The target is a bacterial Hit family protein.

Target sequence: MENCVFCKIINNEIPSEKLYEDEDFIVIKDINPVAPIHLLVIYKKHVPVIHELSEDDQRRFWKIFNIIKKLSEELNFKEYRIVQNNGKQAGQEIPHIHFHVIAGRKFGKIG

Starting antibody Fv, numbered sequentially along each chain: VH: EVQLVQSGAEVKKPGASVKVSCKASGYTFTFYSISWVRQAPGQRLEWMGYIYLEDGITKYNEKFTGRVTITRDTSASTAYMELSSLRSEDTAVYYCARSKILRGPSYGSEFAYWGQGTLVTVSS VL: DIQMTQSPSSLSASVGDRVTITCRASQDIRNRLNWYQQKPGKAPKLLLYYASKLESGVPSRFSGSGSGTDYTLTISSLQPEDFATYFCQQSYSAPSTFGGGTKVEIK

In silico complex, binder last:
């Protein structure tokens, strides 16, 4: 998508500081962090919301936990929250599937 | 600090093989790839291939297909490059190099960390 | 394979000069272009990656620009320690390939 900021980052049209990359995902730091550690695990294919993922797309998501585990060791954080906001009401600002990984402070209850 | 320390210089005859080691320290060895890059005297750098250290998946430059083998020993945090059927044009400095960031298998990289180089001289 | 053509192959310059080195790829490499400095007998040193991003510890007189197939390394005010050979590298597709180098010599 030419108008998607994440697609532009994936295609190196906008400079980024990537922390991880493979054929399906990139990880970058959020530019507006809400915690001392705030990472975005971004699916490289442009799919806006979960219910639009094909079965084949869904199978690629198993590696997310391994990606987060490696980053938690490299960046020395062990306690974190993983958040996927699906849809505007849930807090999605960019309609492109991504996971927030936040860490480095005490977090309140969900909701 | 990240360090890549290579084995010493080698002198070989045509037709022989050479195996160069690259011992890594200062980081989690299996989280990264190691690439091998060579440079003949006065020539450009040539990428030979890489190994993804977690699972041992390799990718080679087809120029070297059948002659280069890249392996690792995870317990020793060491990668190896073996080049067989050596020719005089294989005389070069051989480098190991590591990516700047974490990367999955089959992915190219910017090389932020380099070994000191290993001179391999092939002469009759 | 993606061919990387560097120009010039060598140049002579004085301390304080602005130096420009170009690198052309045989196809679009989506800004996956890295620049290295190499001094005799030493391993290459990464200067810039993603065409324009400065590696940590590299002086700000080094800058990169370009996109698609055409990329440029600029040294805004040449210093004595900058006399070296410079290489570009595409990391877009395997095999990763390097330019032929540009030797920057003292005038």

Every structure and outcome here is a prediction, with no measured affinity behind it.

The first mutant changes heavy-chain tyrosine 32 to leucine, light-chain asparagine 31 to arginine and light-chain tyrosine 50 to tryptophan. The original residues, respectively, hydrogen-bond to target Glu74, hydrogen-bond to the target's Asn12 backbone and rest against target Lys18. Computed binding drops sharply, and no reliable bound structure emerges. Leucine cannot make tyrosine's hydrogen bond, and the larger light-chain residues may crowd the target, but their effects cannot be separated.

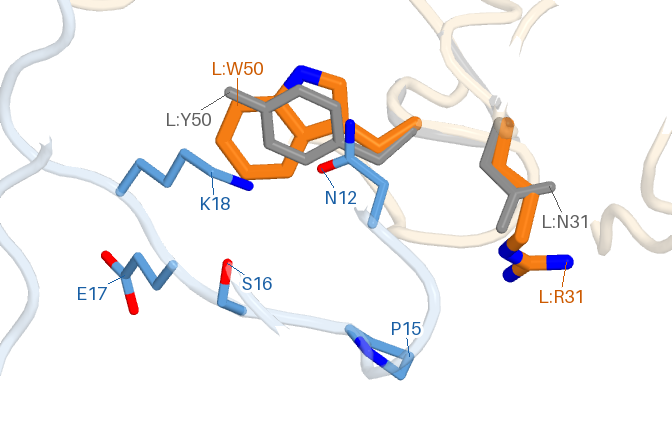
Light-chain asparagine 31 to arginine and tyrosine 50 to tryptophan, overlaid on the earlier pose near target Asn12 and Lys18, with old side chains gray, new ones orange and target residues blue. The close-ups each come from a single predicted structure, whose polar contacts are dashed; a bond that most other predictions lack is treated as absent in the text.

Next come heavy-chain leucine 102 to tryptophan and light-chain arginine 30 to histidine. Leu102, in CDR-H3, nestles among target Tyr20, Lys70, Leu71 and Glu74 and makes a backbone hydrogen bond with Glu21. Arg30 only grazes target Asn11 and Asn12. This mutant comes out far behind in the prediction, without a trustworthy pose. Tryptophan may be too bulky for that niche, though the histidine could contribute.

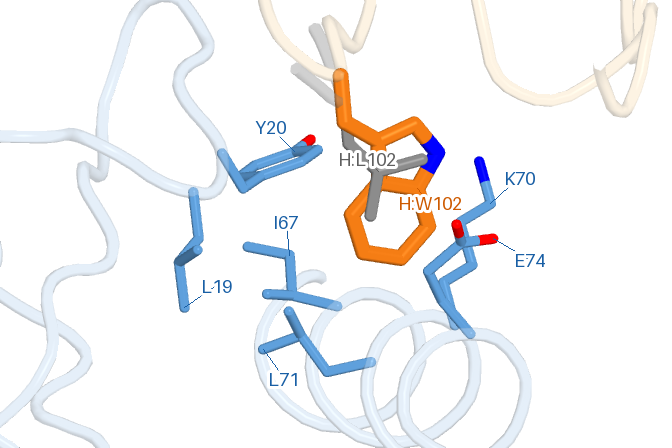
Heavy-chain leucine 102 to tryptophan among target Tyr20, Lys70, Leu71 and Glu74.

Light-chain lysine 53 to leucine replaces a CDR-L2 residue that just brushes target Glu17. Computed binding goes up, making this the best design so far. Leu53 lies against target Pro15 and Ser16, and the proline ring probably suits a nonpolar neighbor better than a charged one.

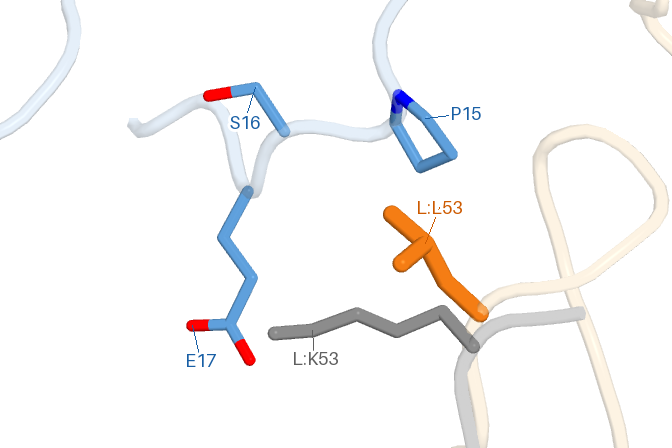
Light-chain lysine 53 to leucine beside target Pro15, Ser16 and Glu17.

Light-chain arginine 32 to lysine alters a residue that forms a salt bridge with target Glu21 while sitting near the positive target Lys44. The prediction hardly moves, and arginine stays. Lysine keeps both the bridge and the like-charge neighbor, suggesting that either positive side chain will do.

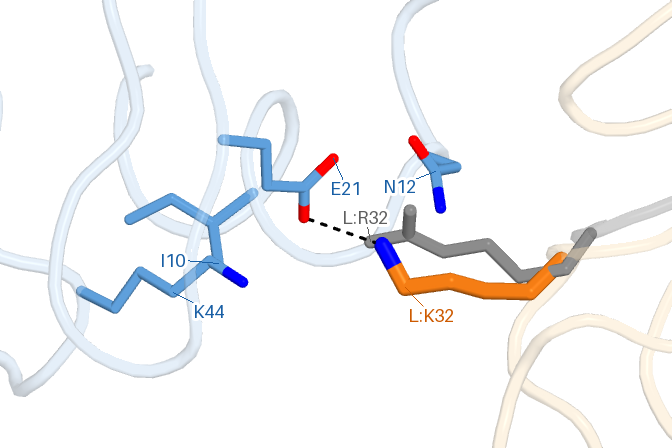
Light-chain arginine 32 to lysine near target Glu21 and Lys44.

Another mutant changes light-chain arginine 30 to tyrosine, arginine 32 to aspartate and leucine 53 to serine. In the best design so far, these residues respectively make a backbone hydrogen bond to target Asn12, bridge to Glu21 and cover Pro15 and Ser16. Computed binding goes down. Tyr30 only skims the target, and Asp32 and Ser53 have no lasting contact, although light-chain Tyr50 now touches target Asn12. Any of these losses could matter, and aspartate may also be repelled by Glu21.

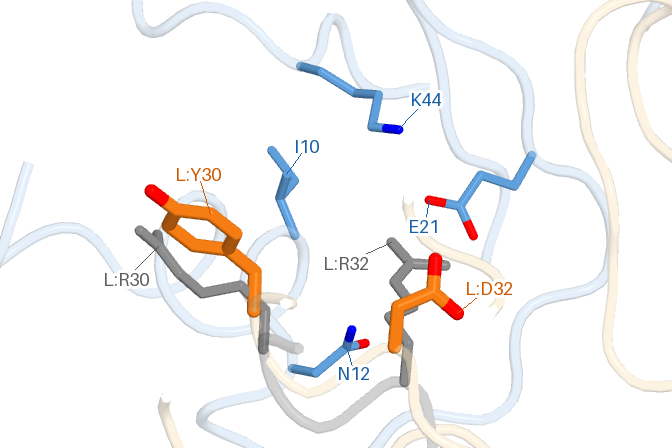
Light-chain arginine 32 to aspartate and arginine 30 to tyrosine near target Asn12, Glu21 and Lys44.

Heavy-chain leucine 102 to isoleucine is paired with heavy-chain serine 106 to glycine. The leucine occupies the niche beside target Tyr20, while the serine scarcely reaches target Glu23. The pair comes out ahead in the prediction, and both are carried forward. Ile102 keeps the Glu21 backbone bond and touches Tyr20 and Glu74, but loses Lys70 and Leu71. Gly106 stays peripheral, and heavy-chain Phe31 loses contact with target Glu74. The contacts do not explain the gain, and this mutant alone cannot assign it to either substitution.

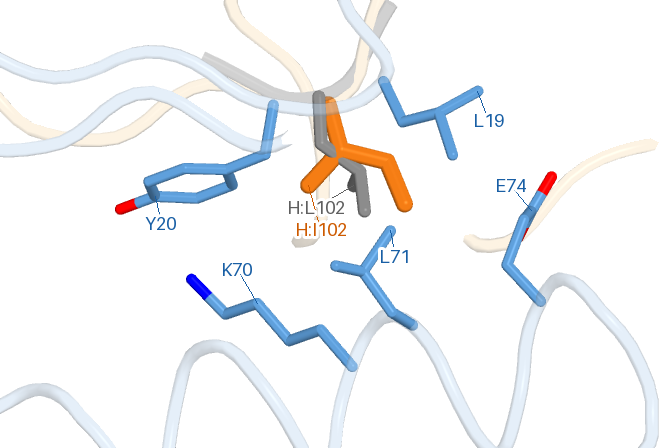
Heavy-chain leucine 102 to isoleucine beside target Tyr20, Lys70, Leu71 and Glu74.

Heavy-chain isoleucine 57 to threonine and phenylalanine 111 to leucine involve residues with no consistent target contact. Computed binding is essentially unchanged, and neither is kept. The replacements also stay clear of the target, which likely explains the indifference.

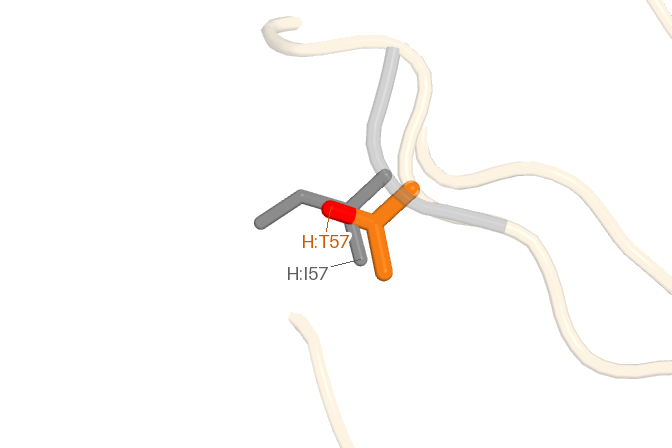
Heavy-chain isoleucine 57 to threonine, with no target residue close enough to draw.

The next mutant combines heavy-chain proline 105 to threonine with light-chain arginine 32 to leucine and leucine 53 to asparagine. Pro105 makes a backbone hydrogen bond with target Glu23, Arg32 pairs with Glu21, and Leu53 covers Pro15 and Ser16. The combination falls behind in the prediction. Thr105 now touches Glu21 instead, Leu32 touches Asn12, and Asn53 retains only Pro15. Heavy-chain Arg103 also loses its salt bridge to target Glu21. Leaving that carboxylate without either arginine is a plausible cost, but several other contacts shift too.

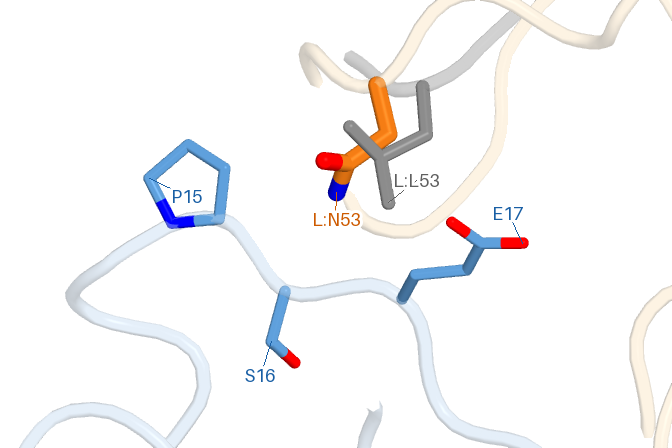
Light-chain leucine 53 to asparagine beside target Pro15, Ser16 and Glu17.

Light-chain tyrosine 50 to arginine comes with light-chain serine 52 to glycine. The tyrosine leans on target Lys18, and the serine lightly touches target Pro15. Computed binding goes down steeply. Arg50 hydrogen-bonds to the target's Ser16 backbone but puts its positive charge beside Lys18, while Gly52 loses contact. Repulsion and a looser CDR-L2 could both contribute.

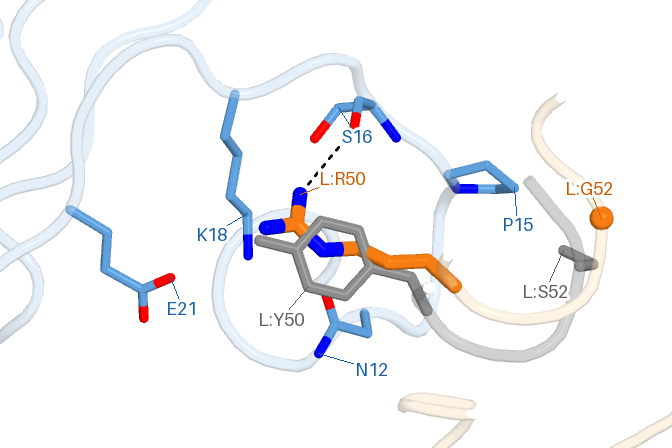
Light-chain tyrosine 50 to arginine and serine 52 to glycine near target Pro15, Ser16 and Lys18.

On the heavy chain, threonine 28 to glutamine, tyrosine 32 to serine and isoleucine 102 to glycine are tried together. Thr28 grazes target Glu73 and Glu74, Tyr32 hydrogen-bonds to Glu74, and Ile102 sits against Tyr20 and Glu74. The prediction puts this mutant far behind and finds no dependable pose. Serine is probably too short to reach Glu74, and glycine would leave the niche empty, though neither effect is isolated.

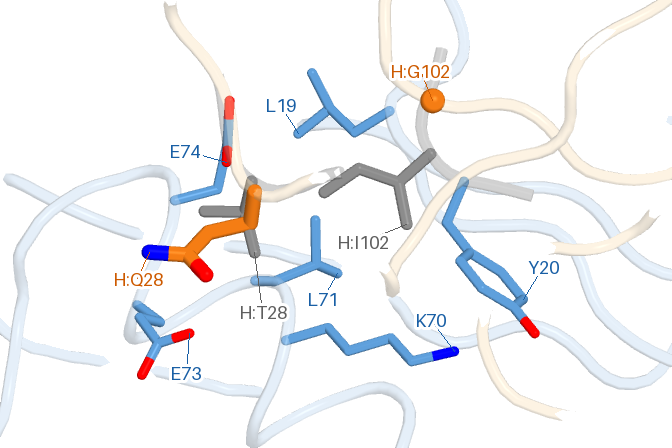
Heavy-chain isoleucine 102 to glycine and threonine 28 to glutamine, overlaid on the earlier pose near target Tyr20, Glu73 and Glu74.

Heavy-chain tyrosine 32 to lysine is combined with heavy-chain isoleucine 101 to aspartate. Tyr32 supplies the bond to target Glu74, and Ile101 lies along target Lys18, Leu19 and Tyr20. Computed binding plunges, and the pose is uncertain. Lysine could in principle pair with Glu74 but lacks the rigid ring, and partly burying aspartate's charge may be costly. Either could be responsible.

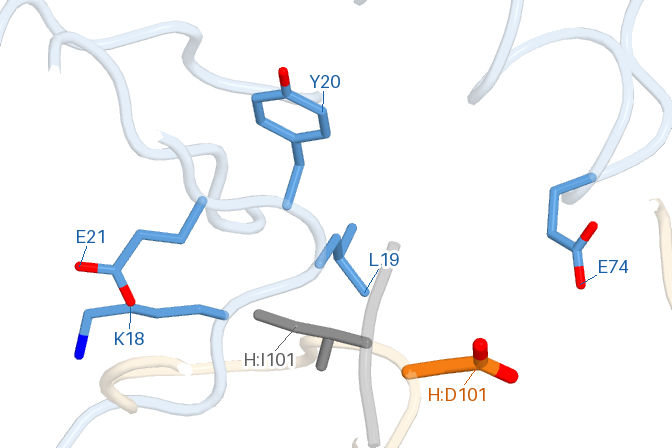
Heavy-chain isoleucine 101 to aspartate, overlaid on the earlier pose near target Lys18, Leu19, Tyr20 and Glu21.

Light-chain tyrosine 50 to arginine is now tried alone, again replacing the ring against target Lys18. It comes out behind in the prediction, though by less than with Gly52, which suggests that the glycine adds its own cost. Arg50 gains a salt bridge to target Glu21 but remains beside Lys18, and heavy-chain Glu54 loses a hydrogen bond to target Asn66. Like-charge repulsion and loss of the ring probably outweigh the new bridge.

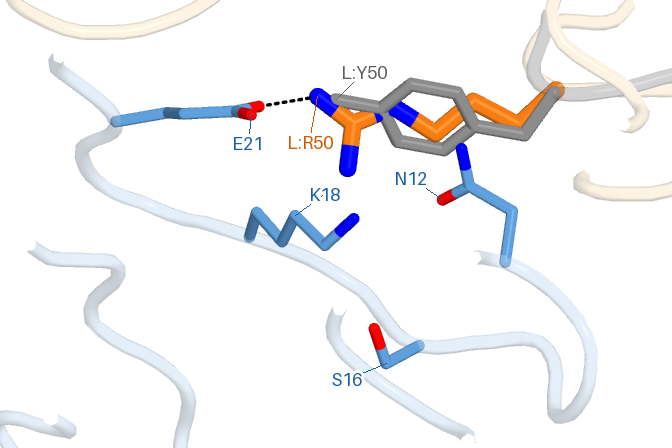
Light-chain tyrosine 50 to arginine near target Lys18 and Glu21.

Heavy-chain serine 33 to threonine changes a CDR-H1 residue that makes no sustained target contact. Computed binding holds level, so serine remains. Thr33 does not engage the target either, and its extra methyl group seems to be tolerated.

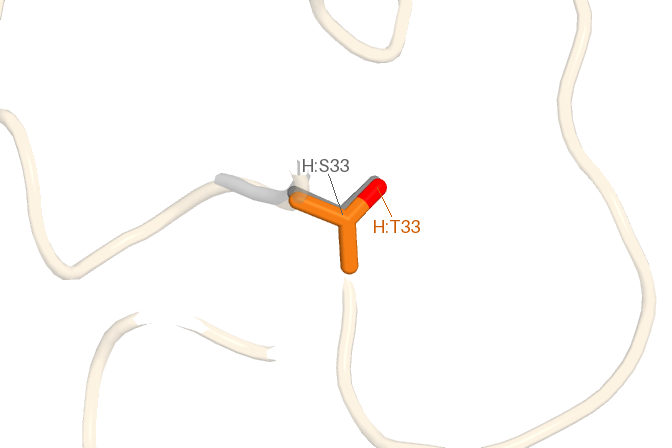
Heavy-chain serine 33 to threonine, with no target residue within drawing range.

Light-chain tyrosine 49 to tryptophan enlarges a framework residue at the fringe of target Glu17. Computed binding goes down. Trp49 presses against Glu17, and light-chain Tyr50 gains a hydrogen bond to target Glu21, so the contacts leave the decline unexplained. Perhaps the larger ring shields Glu17 from water without satisfying its charge.

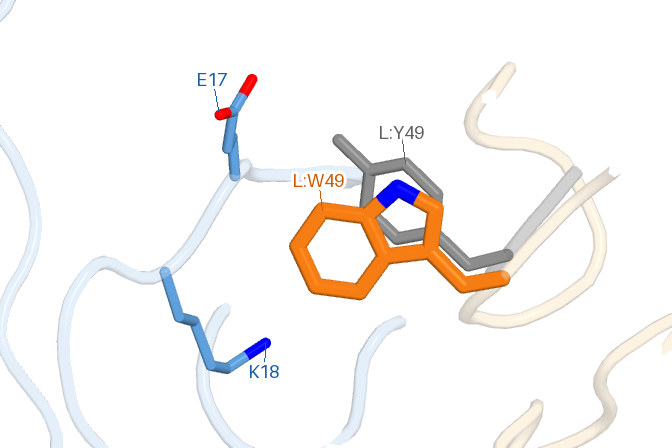
Light-chain tyrosine 49 to tryptophan beside target Glu17 and Lys18.

Heavy-chain isoleucine 102 to leucine reverses an earlier substitution while keeping Gly106. Ile102 touches target Tyr20 and Glu74 and holds the backbone bond with Glu21. The reversal comes out behind in the prediction, so isoleucine itself helps in this background. Yet Leu102 regains target Lys70 and Leu71 and adds a backbone bond with Leu19. Isoleucine branches next to the backbone and favors an extended conformation, which may suit pairing with the target strand and matter more than extra contacts.

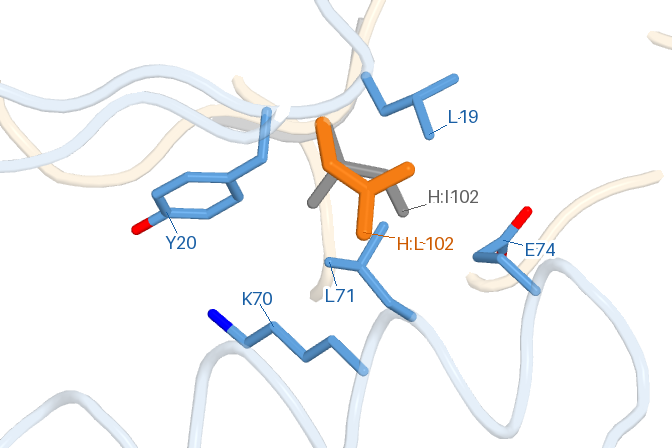
Heavy-chain isoleucine 102 to leucine among target Leu19, Tyr20, Lys70, Leu71 and Glu74.

Another mutant changes heavy-chain isoleucine 101 to threonine, tyrosine 107 to methionine and glycine 108 to isoleucine. Ile101 rests on target Lys18, Leu19 and Tyr20, while the other two have no steady contact in the best design so far. Computed binding goes up, and all three are kept. Thr101 hydrogen-bonds to the Lys18 backbone and still touches Leu19, Met107 lies across target Glu21 and Asp22, and Ile108 stays off the target. Heavy-chain Arg103 trades its Glu21 salt bridge for a hydrogen bond to the Lys18 backbone, while light-chain Tyr50 bonds to Glu21. Threonine's branched shape and uncharged hydroxyl plausibly suit the strand edge, but the credit belongs to the group.

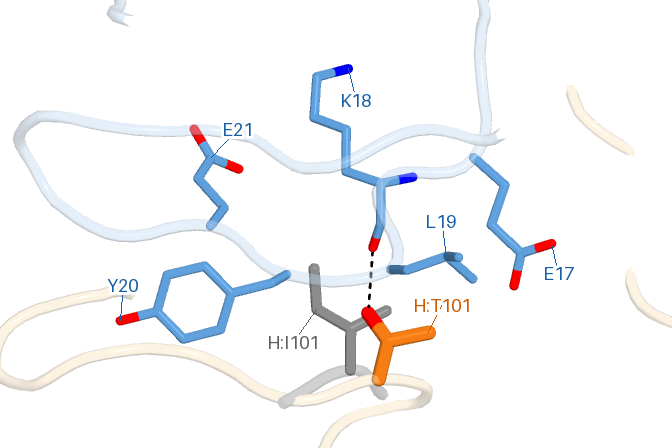
Heavy-chain isoleucine 101 to threonine along target Lys18, Leu19 and Tyr20.

Heavy-chain threonine 28 to valine accompanies heavy-chain isoleucine 102 to phenylalanine. Thr28 skims target Glu74, and Ile102 now touches target Tyr20, Lys70 and Glu74. The pair ends up behind in the prediction. Val28 only brushes Glu73, while Phe102 reaches Leu71 and adds a backbone bond with Leu19, much as leucine does. Heavy-chain Phe31 loses its contact with Glu74. This fits a preference for a compact, branched residue at 102, although valine's share is unknown.

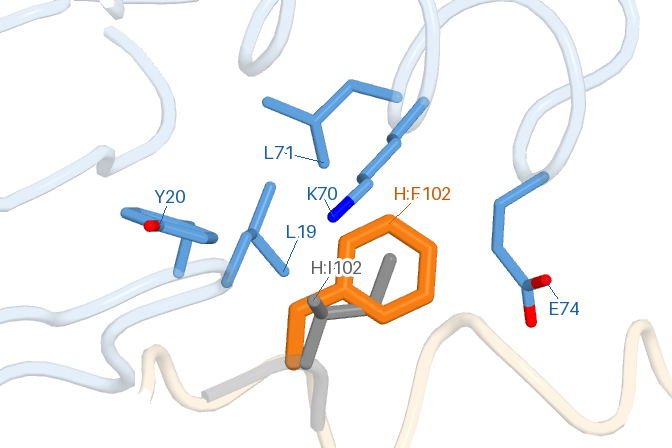
Heavy-chain isoleucine 102 to phenylalanine among target Tyr20, Lys70, Leu71 and Glu74.

The best design overall carries light-chain Leu53 and heavy-chain Thr101, Ile102, Gly106, Met107 and Ile108. Its computed binding is far above that of the starting antibody, and its interface is modelled with confidence.

Final sequence: VH: EVQLVQSGAEVKKPGASVKVSCKASGYTFTFYSISWVRQAPGQRLEWMGYIYLEDGITKYNEKFTGRVTITRDTSASTAYMELSSLRSEDTAVYYCARSKTIRGPGMISEFAYWGQGTLVTVSS VL: DIQMTQSPSSLSASVGDRVTITCRASQDIRNRLNWYQQKPGKAPKLLLYYASLLESGVPSRFSGSGSGTDYTLTISSLQPEDFATYFCQQSYSAPSTFGGGTKVEIK

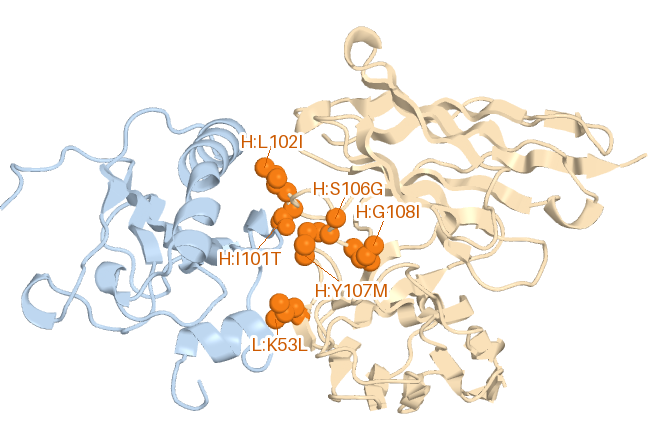
The final complex, with the target pale blue, the antibody pale orange and side chains that differ from the start as orange spheres.

The predictions favor a binder that follows the target's strand around Leu19 to Glu21 while holding the helix at Lys70 to Glu74. Along the strand, heavy-chain Ile102 and Gly104 make backbone bonds with Glu21, and isoleucine is the preferred side chain at 102. A neutral, branched residue appears to suit heavy-chain 101, with Met107 covering target Glu21 and Asp22. On the helix, heavy-chain Phe31 supplies packing, Tyr32 bonds to Glu74, and Tyr52 and Glu54 engage Lys70. Every mutant lacking heavy-chain Tyr32 fares very poorly in the prediction, though always alongside other substitutions.

On the light chain, the predictions favor a positive residue at 32 facing target Glu21, tyrosine at 50 and a nonpolar residue at 53 against Pro15, with Arg30 and Asn31 bonding to Asn12. They argue against positive charge at light-chain 50 near target Lys18 and extra bulk at light-chain 49. Less firmly, they disfavor large rings or glycine at heavy-chain 102 and aspartate at heavy-chain 101. Added contacts alone are a poor guide, since several mutants touch more of the target and still lose computed binding.